Biochemist: The target is leucine-responsive regulatory protein: MDRQAVPGLDEFDLKILAILQRDNTTPQREIGEAISLSAPAVQRRIKRMEEGGVISANVAVIDPEKVGRPITVIVEIAVESERVDLLDAAKASFAAAPEVQQCYYVTGEADFVLVVTVASMAEYEALTRRLFFANPNIRRFRTLVAMDRVKAELTVPVG

The starting design is a 74-residue minibinder: GFYSMKVNVKISPGGDVKLVIEYDRVETKDDSAKEVRKLLKELRKSKNPEIQFLVEFIESELEAFLEYNEKQAQ

Here is the predicted structure of the unmutated complex.
């Protein structure tokens, strides 16, 4: 399927999104010059995409190392039981943990994959006690230390 | 129940180090900490700062593991 089958977004919307994902501070006039739209036209499209939830957030992106959180860990989790109530409880506990940057319920041998960012090994140890050891439905968890954050962006290819 | 702890360390030809720490639930307490301690003893000999960083990580995880299994034995 091509790009024109995406409902509610046209080629200009996608070009605006591409620019904003590279630099969200780009003035609307500069965006308009780049894509041959007036600044008011760019403004209306951005507003519509924000109100419609296409642009889900406007936030600063922070380098974890520069704010004292240099350790990134990948955690693979396998559960004992796939009962819906136990899975929902695990999802809620992982989603609520501020150290957990990403949590995915996945297909495969693991049931969850977590991306964790912590300030110290002691902080990770405390998290494993709180989230993993304390949960009797966790059969296995594997800790993989990220030796290099080669790419940790949330940008999406558009257009 | 108890956990069993496994630590796998690989050193690539280029000197990069890969670490996986795995915990599995088991019905009876085992002697897996012994193998982890043997590995730590060998790794502590290394002058590689990356390996020394991983040693500290393994030591921290071993402490949590031992504390958990000790509580389960009581």
């Amino acid at each position: 399927m091509d790009r024109q089958a995406v409902p509610g977004l046209d080629e200009f919307d996608l070009k605006i999104l591409a620019i904003l994902q590279r630099d969200n501070t780009t003035p609307q006039r500069e965006i308009g010059e780049a894509i041959s739209l007036s600044a008011p036209a760019v403004q209306r499209r951005i507003k519509r995409m924000e109100e419609g939830g296409v642009i889900s957030a406007n936030v600063a992106v922070i380098d974890p190392e520069k704010v004292g959180r240099p350790i990134t860990v990948i955690v693979e989790i396998a559960v004992e039981s796939e009962r819906v109530d136990l899975l929902d409880a695990a999802k809620a506990s992982f989603a609520a943990a501020p150290e957990v940057q990403q949590c995915y319920y996945v297909t495969g041998e693991a049931d969850f994959v977590l991306v964790v960012t912590v300030a110290s090994m002691a902080e990770y140890e405390a998290l494993t006690r709180r989230l993993f050891f304390a949960n009797p439905n966790i059969r296995r968890f594997r800790t993989l230390v990220a030796m290099d954050r080669v790419k940790a962006e949330l940008t999406v290819p558009v257009g | 129940g108890f956990y069993s702890m496994k630590v796998n360390v690989k050193i690539s030809p280029g000197g990069d180090v890969k670490l996986v720490i795995e915990y599995d639930r088991v019905e009876t307490k085992d002697d897996s900490a012994k193998e982890v301690r043997k590995l730590l003893k060998e790794l502590r000999k290394s002058k590689n700062p990356e390996i020394q960083f991983l040693v500290e990580f393994i030591e921290s995880e071993l402490e949590a593991f031992l504390e958990y299994n000790e509580k389960q034995a009581q």

Where do they meet?

Structural biologist: The binder's second strand pairs with the target strand spanning R139 to T143. Its second helix covers a hydrophobic patch, including target I71, M121 and V145, and runs past target E125 and R129. All structures and outcomes here are computed predictions, not measurements.

Biochemist: Weaker or stronger: the binder with Y3G?

Structural biologist: Weaker, by prediction. Binder Y3, on the first strand, rests against target F133 and F141 and hydrogen-bonds to the I138 backbone. Glycine gives all that up. Binder F2 takes over the aromatic contacts, apparently without making up the loss.

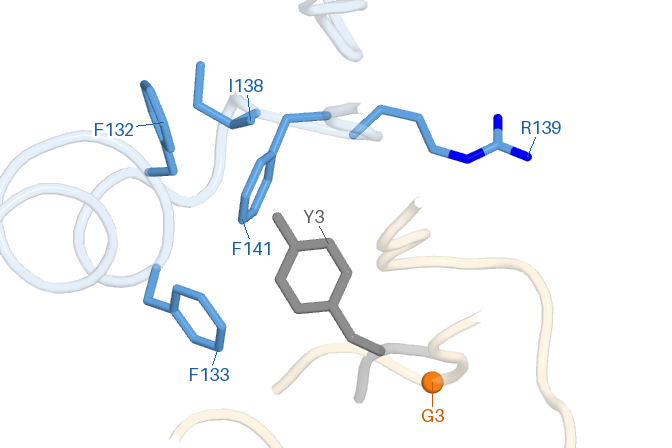
Y3G, with the old residue gray, the new one orange, and target residues including F133, I138 and F141 blue. Here and below, any dashes link polar atoms that lie close in one sampled model; the description keeps to bonds found in a majority of the models.

Biochemist: Is the E22W mutant worth pursuing for binding?

Structural biologist: No, it's predicted to bind worse. Binder E22, on the pairing strand, lies against target R140 and R142 and forms salt bridges with both. Tryptophan has no charge and touches only R142, so it probably fits this arginine pair less well.

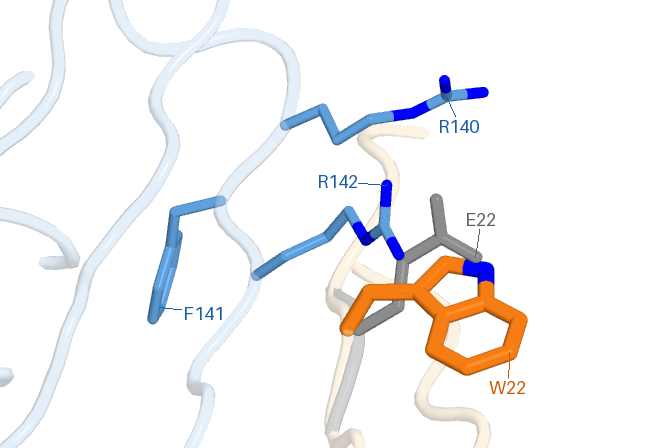
E22W beside target R140, F141 and R142.

Biochemist: Would V20E, E22K and Y68R together hurt how this binder sticks?

Structural biologist: Yes, they're predicted to hurt badly. Originally, binder V20 touches target R142, E22 pairs with the arginines, and Y68 meets target F133. The mutant can't be placed reliably, so its contacts are unknown. Lysine facing arginines could be repulsive, but that is conjecture.

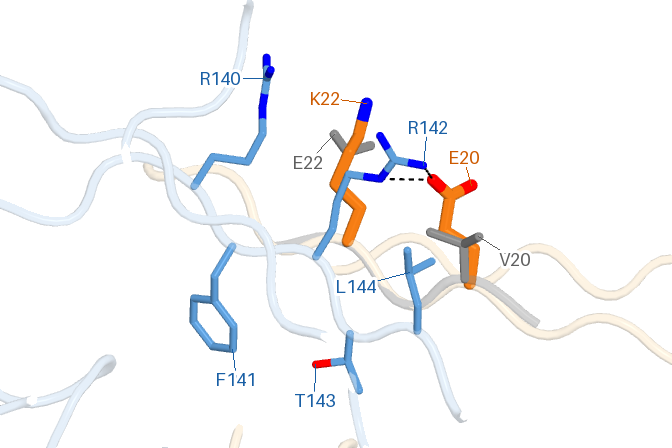
E22K and V20E near target R140, R142 and L144.

Biochemist: Would I21V with F57R make a stronger or a weaker candidate?

Structural biologist: Weaker, the prediction suggests. Binder position 21 keeps its backbone hydrogen bond to target T143. On the helix, F57 reaches target V73, M121, Y124, T143 and V145, while arginine retains only M121 and V145. Putting a charge in that hydrophobic patch is the likelier cause.

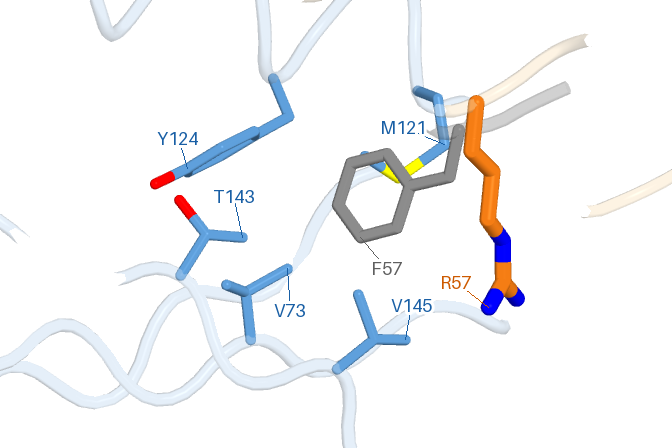
F57R among target V73, M121, Y124, T143 and V145.

Biochemist: Give me a call on E22L with Y23R: keep, cut, or indifferent?

Structural biologist: Indifferent; predicted binding is flat. Leucine loses the salt bridges but still lies against target R140 and R142. Arginine keeps the backbone pairing with target F141 and trades contact with F133 for a hydrogen bond to T143. Either the salt bridges are dispensable or the mutations offset each other.

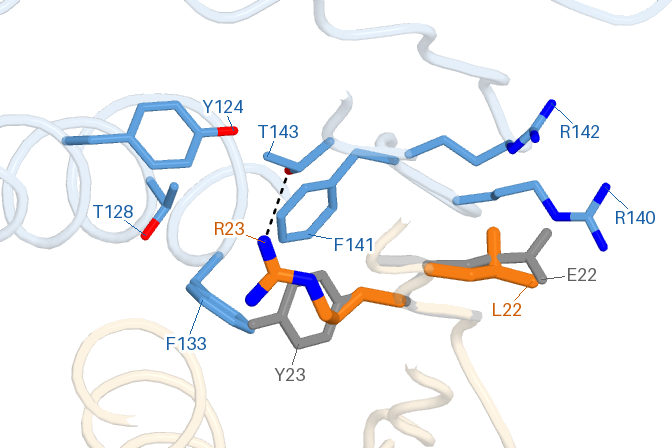
Y23R and E22L with target F133 and R140 through T143.

Biochemist: If built, would a mutant with I21L and S60Y beat the running best?

Structural biologist: Probably not; they're predicted to be even. Leucine adds packing against target T143. Binder S60 only grazes target M121, A122 and E125, whereas tyrosine settles against them. The added contacts bring no clear benefit, and the starting design remains the running best.

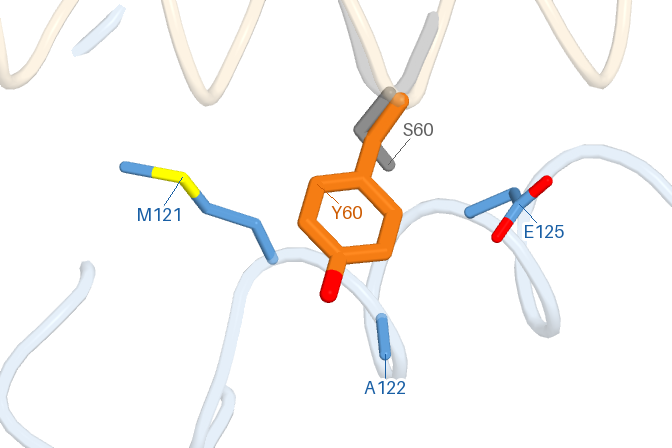
S60Y beside target M121, A122 and E125.

Biochemist: Weaker or stronger: the binder with Y3F, E61Q and E67D?

Structural biologist: Stronger in the prediction, so this becomes the running best. Phenylalanine keeps target F133 and F141 but loses the hydrogen bond to I138. On the helix, glutamine still meets target Y124, while the shorter aspartate keeps the salt bridge to target R129 and adds packing there. No single mutation can take the credit.

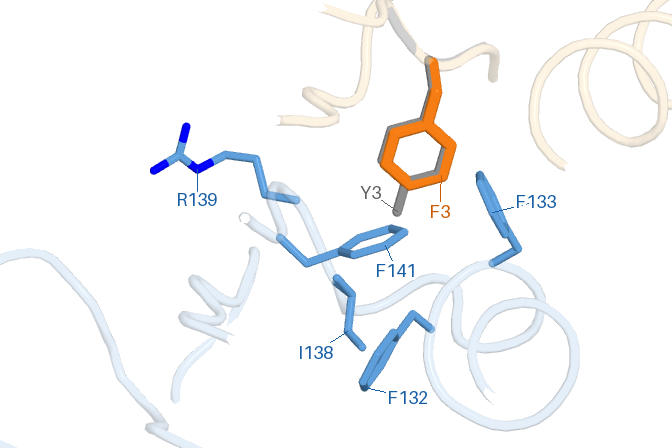
Y3F with target F133, I138 and F141.

Biochemist: Is F3S with E50Q worth pursuing?

Structural biologist: No, it's expected to bind much worse. Serine loses hold of target F133 and F141, and binder F2 again steps in. Glutamine, on the helix, makes fuller contact with target M147. Given the glycine result, I suspect the missing ring at binder position 3.

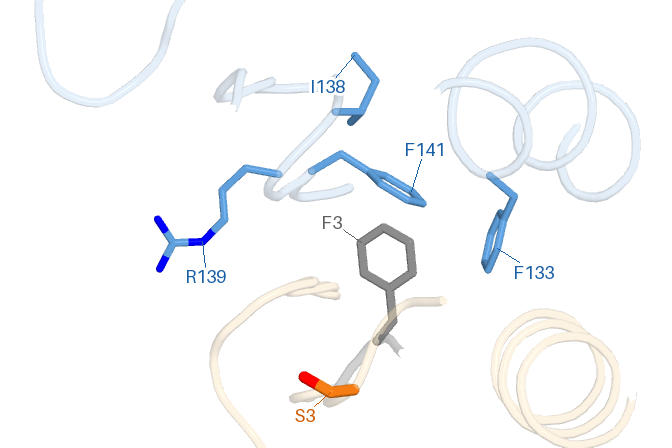
F3S near target F133 and F141.

Biochemist: Would S60H hurt how this binder sticks?

Structural biologist: No, it's predicted to help, and it joins the running best. Binder S60 by now hydrogen-bonds to target E125. Histidine keeps that bond while nestling against M121, A122 and E125. Tyrosine offers the packing without the bond, so having both may be what counts.

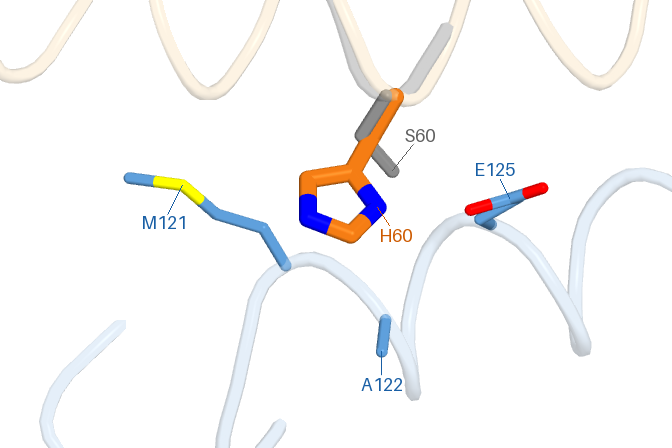
S60H beside target M121, A122 and E125.

Biochemist: Would F53Y, E63Q and A64S make a stronger or a weaker candidate?

Structural biologist: Weaker, going by the prediction. All lie on the binder's helix. F53 covers target I71, M121 and V145, but tyrosine keeps only M121, perhaps because its hydroxyl suits the greasy patch poorly. Glutamine loses a glancing contact with target E125 and R129, and serine keeps E125 but drops R129.

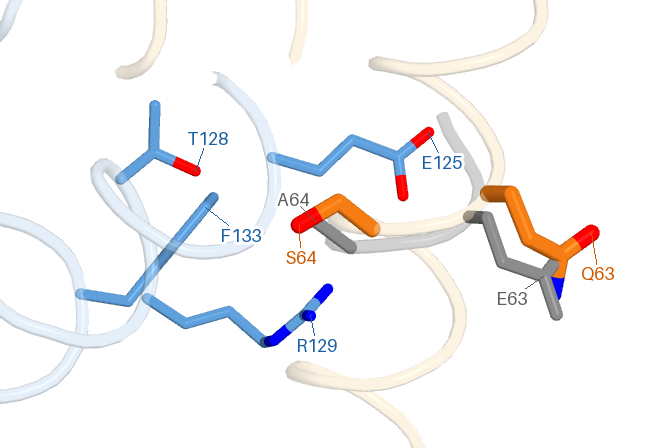
A64S and E63Q near target E125, T128, R129 and F133.

Biochemist: Your call on F3W with R25I: keep, cut, or indifferent?

Structural biologist: Cut; predicted binding falls sharply. Tryptophan keeps the aromatic contacts and also reaches target I138 and R139. Isoleucine preserves backbone pairing with target R139, but loses the arginine's hydrogen bonds to the N135 and I138 backbones and its contact with P136. Releasing that target loop may be the cost, though tryptophan's bulk could contribute.

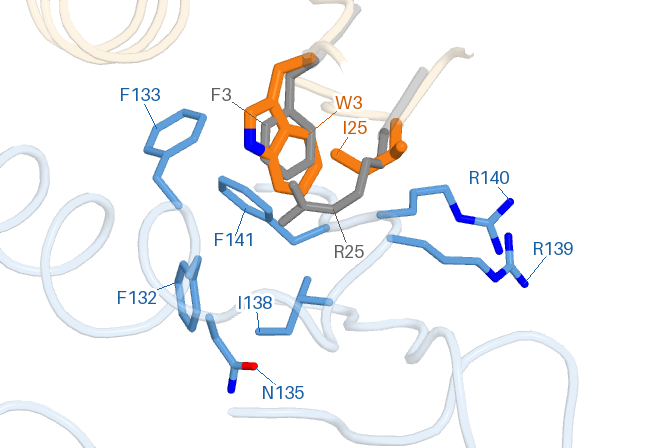
F3W and R25I with target F133, N135, I138, R139 and F141.

Biochemist: Assuming F53L with A64Q were built, would it beat the running best?

Structural biologist: Probably not; it's predicted to fall far short. The smaller leucine loses target I71, M121 and V145, and nearby binder E50 and L54 lose contacts too. Glutamine gains hydrogen bonds to target T128 and R129. Uncovering the hydrophobic patch plausibly outweighs those, though the larger residue at 64 may also disturb the fit.

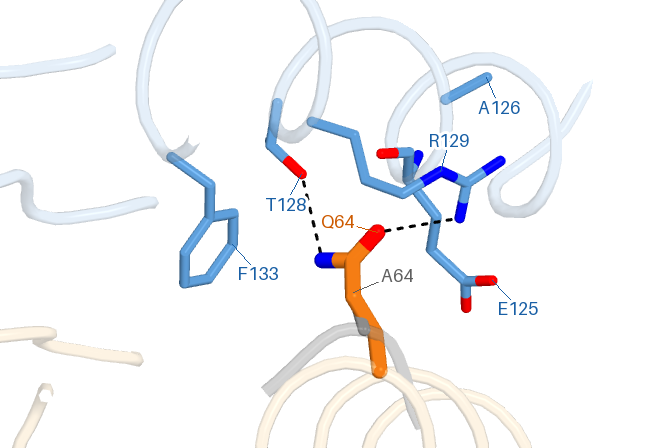
A64Q among target E125, T128, R129 and F133.

Biochemist: Weaker or stronger: the binder with Y23N and F53W?

Structural biologist: Stronger, as modelled, and both carry forward. Asparagine keeps the backbone pairing and packing with target F141 but gives up F133, which binder A64 now touches. Tryptophan covers target I71, M121 and V145, as phenylalanine does. Its broader ring may fill the patch better, but neither mutation is tried alone.

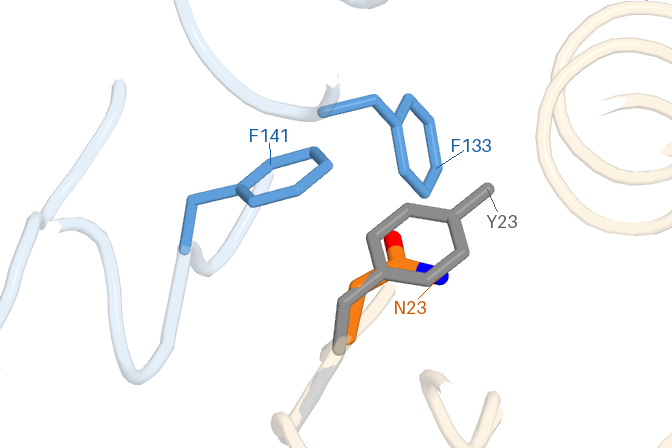
Y23N beside target F133 and F141.

Biochemist: Is the Y68H mutant worth pursuing?

Structural biologist: Not for binding, which is predicted to be unchanged. Either ring, late in the binder's helix, rests against target F133. A salt bridge appears between binder R25 and target E80 without evident benefit. Tyrosine stays.

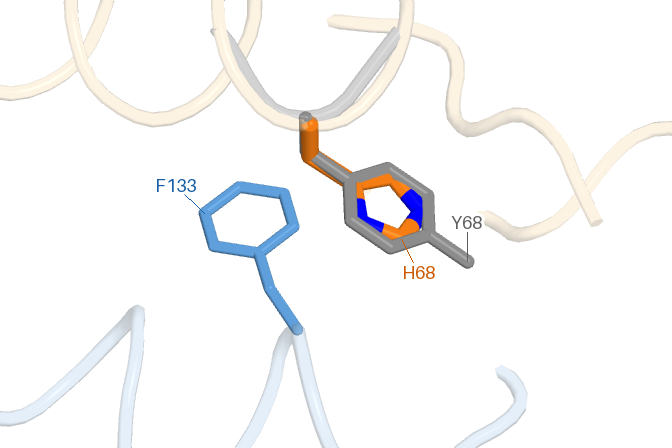
Y68H beside target F133.

Biochemist: Would V20A, E27A and E63H hurt binding?

Structural biologist: No, the prediction shows no real effect, and they aren't kept. Binder position 20 only brushes the target strand either way, and loop position 27 makes no lasting contact. Histidine gains hydrogen bonds to target E125 and R129, while binder E22 loses its salt bridge to target R142, so the changes may cancel.

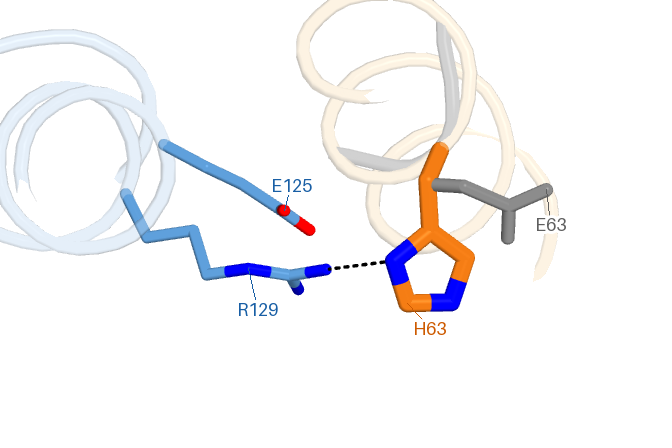
E63H with target E125 and R129.

Biochemist: Would E22D make a stronger or a weaker candidate?

Structural biologist: Much weaker, by prediction. Glutamate lies along target R140 and R142, with a salt bridge to R142. Aspartate has the same charge but is one carbon shorter and holds neither. Since leucine touches both and is tolerated alongside Y23R, reach and fit seem to matter more than charge alone.

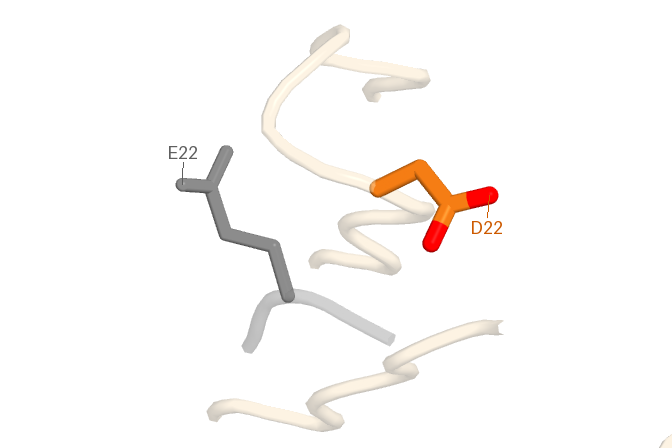
E22D, with the old binder laid onto the new pose and no target residue near enough to draw.

Biochemist: Give me a call on E56K: keep, cut, or indifferent?

Structural biologist: Indifferent; computed binding is flat, so glutamate stays. Both side chains lean from the binder's helix onto target M121. That contact probably uses their hydrocarbon stems, leaving the charge unimportant.

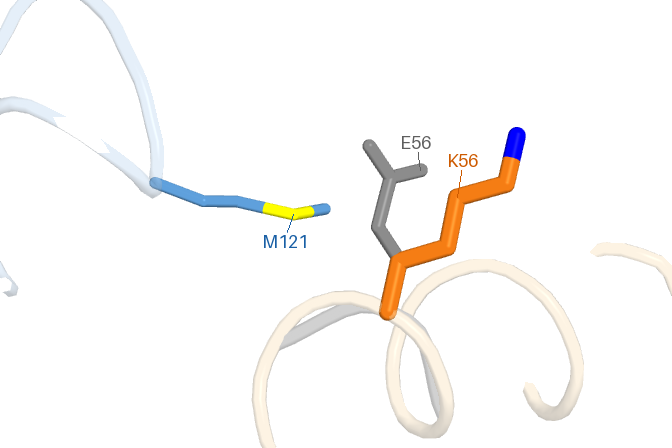
E56K beside target M121.

Biochemist: If built, would a mutant with D24P and R25P beat the running best?

Structural biologist: Probably not; it's expected to fall far behind. The prolines still touch target R140 and R139, respectively, but binder position 25 loses its backbone pairing with R139, its hydrogen bonds to N135 and I138, and its contact with P136. Proline has no backbone NH to donate, so this end of the strand pairing likely frays.

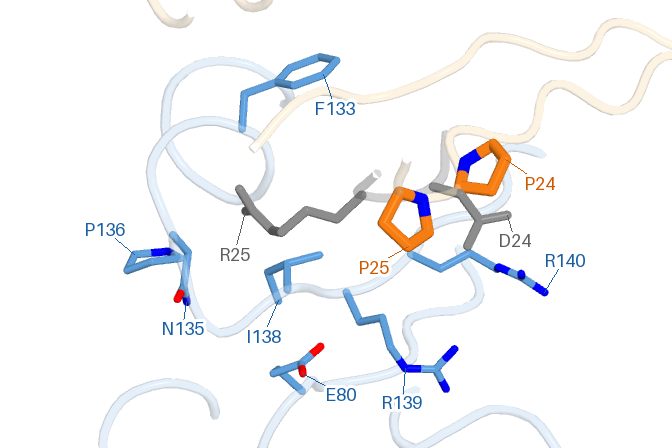
R25P and D24P near target N135, P136, I138, R139 and R140.

Biochemist: Which design comes out best overall?

Structural biologist: The one carrying Y3F, Y23N, F53W, S60H, E61Q and E67D, predicted to bind far better than the start: GFFSMKVNVKISPGGDVKLVIENDRVETKDDSAKEVRKLLKELRKSKNPEIQWLVEFIEHQLEAFLDYNEKQAQ

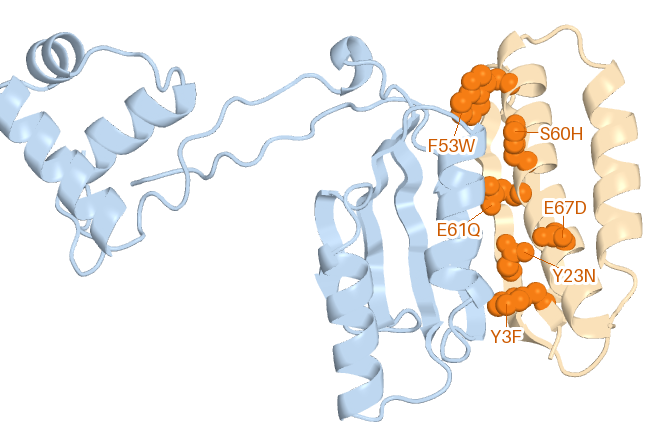
The whole final complex, with the target pale blue, the binder pale orange, and side chains that differ from the start as orange spheres.

Biochemist: So what does this target want from a binder?

Structural biologist: The predictions favor an unbroken strand, with binder positions 21, 23 and 25 pairing with target T143, F141 and R139. Along it, they favor a side chain at 22 that reaches both target arginines, as glutamate does, and arginine at 25 to hold the target's loop.

They also favor aromatic rings on the hydrophobic surfaces: binder F3 against target F133 and F141, and binder W53 and F57 over the patch around target M121 and V145. Histidine at binder 60, packing and hydrogen-bonding at target E125, is the only gain traced to a single mutation. Binder D67 beside target R129 belongs to a favorable combination, while positions 56 and 68 tolerate some change.

The predictions argue against glycine or serine at 3, aspartate or tryptophan at 22, leucine or tyrosine at 53, arginine at 57, and proline in the pairing strand, though several of those warnings rest on mutants with more than one mutation.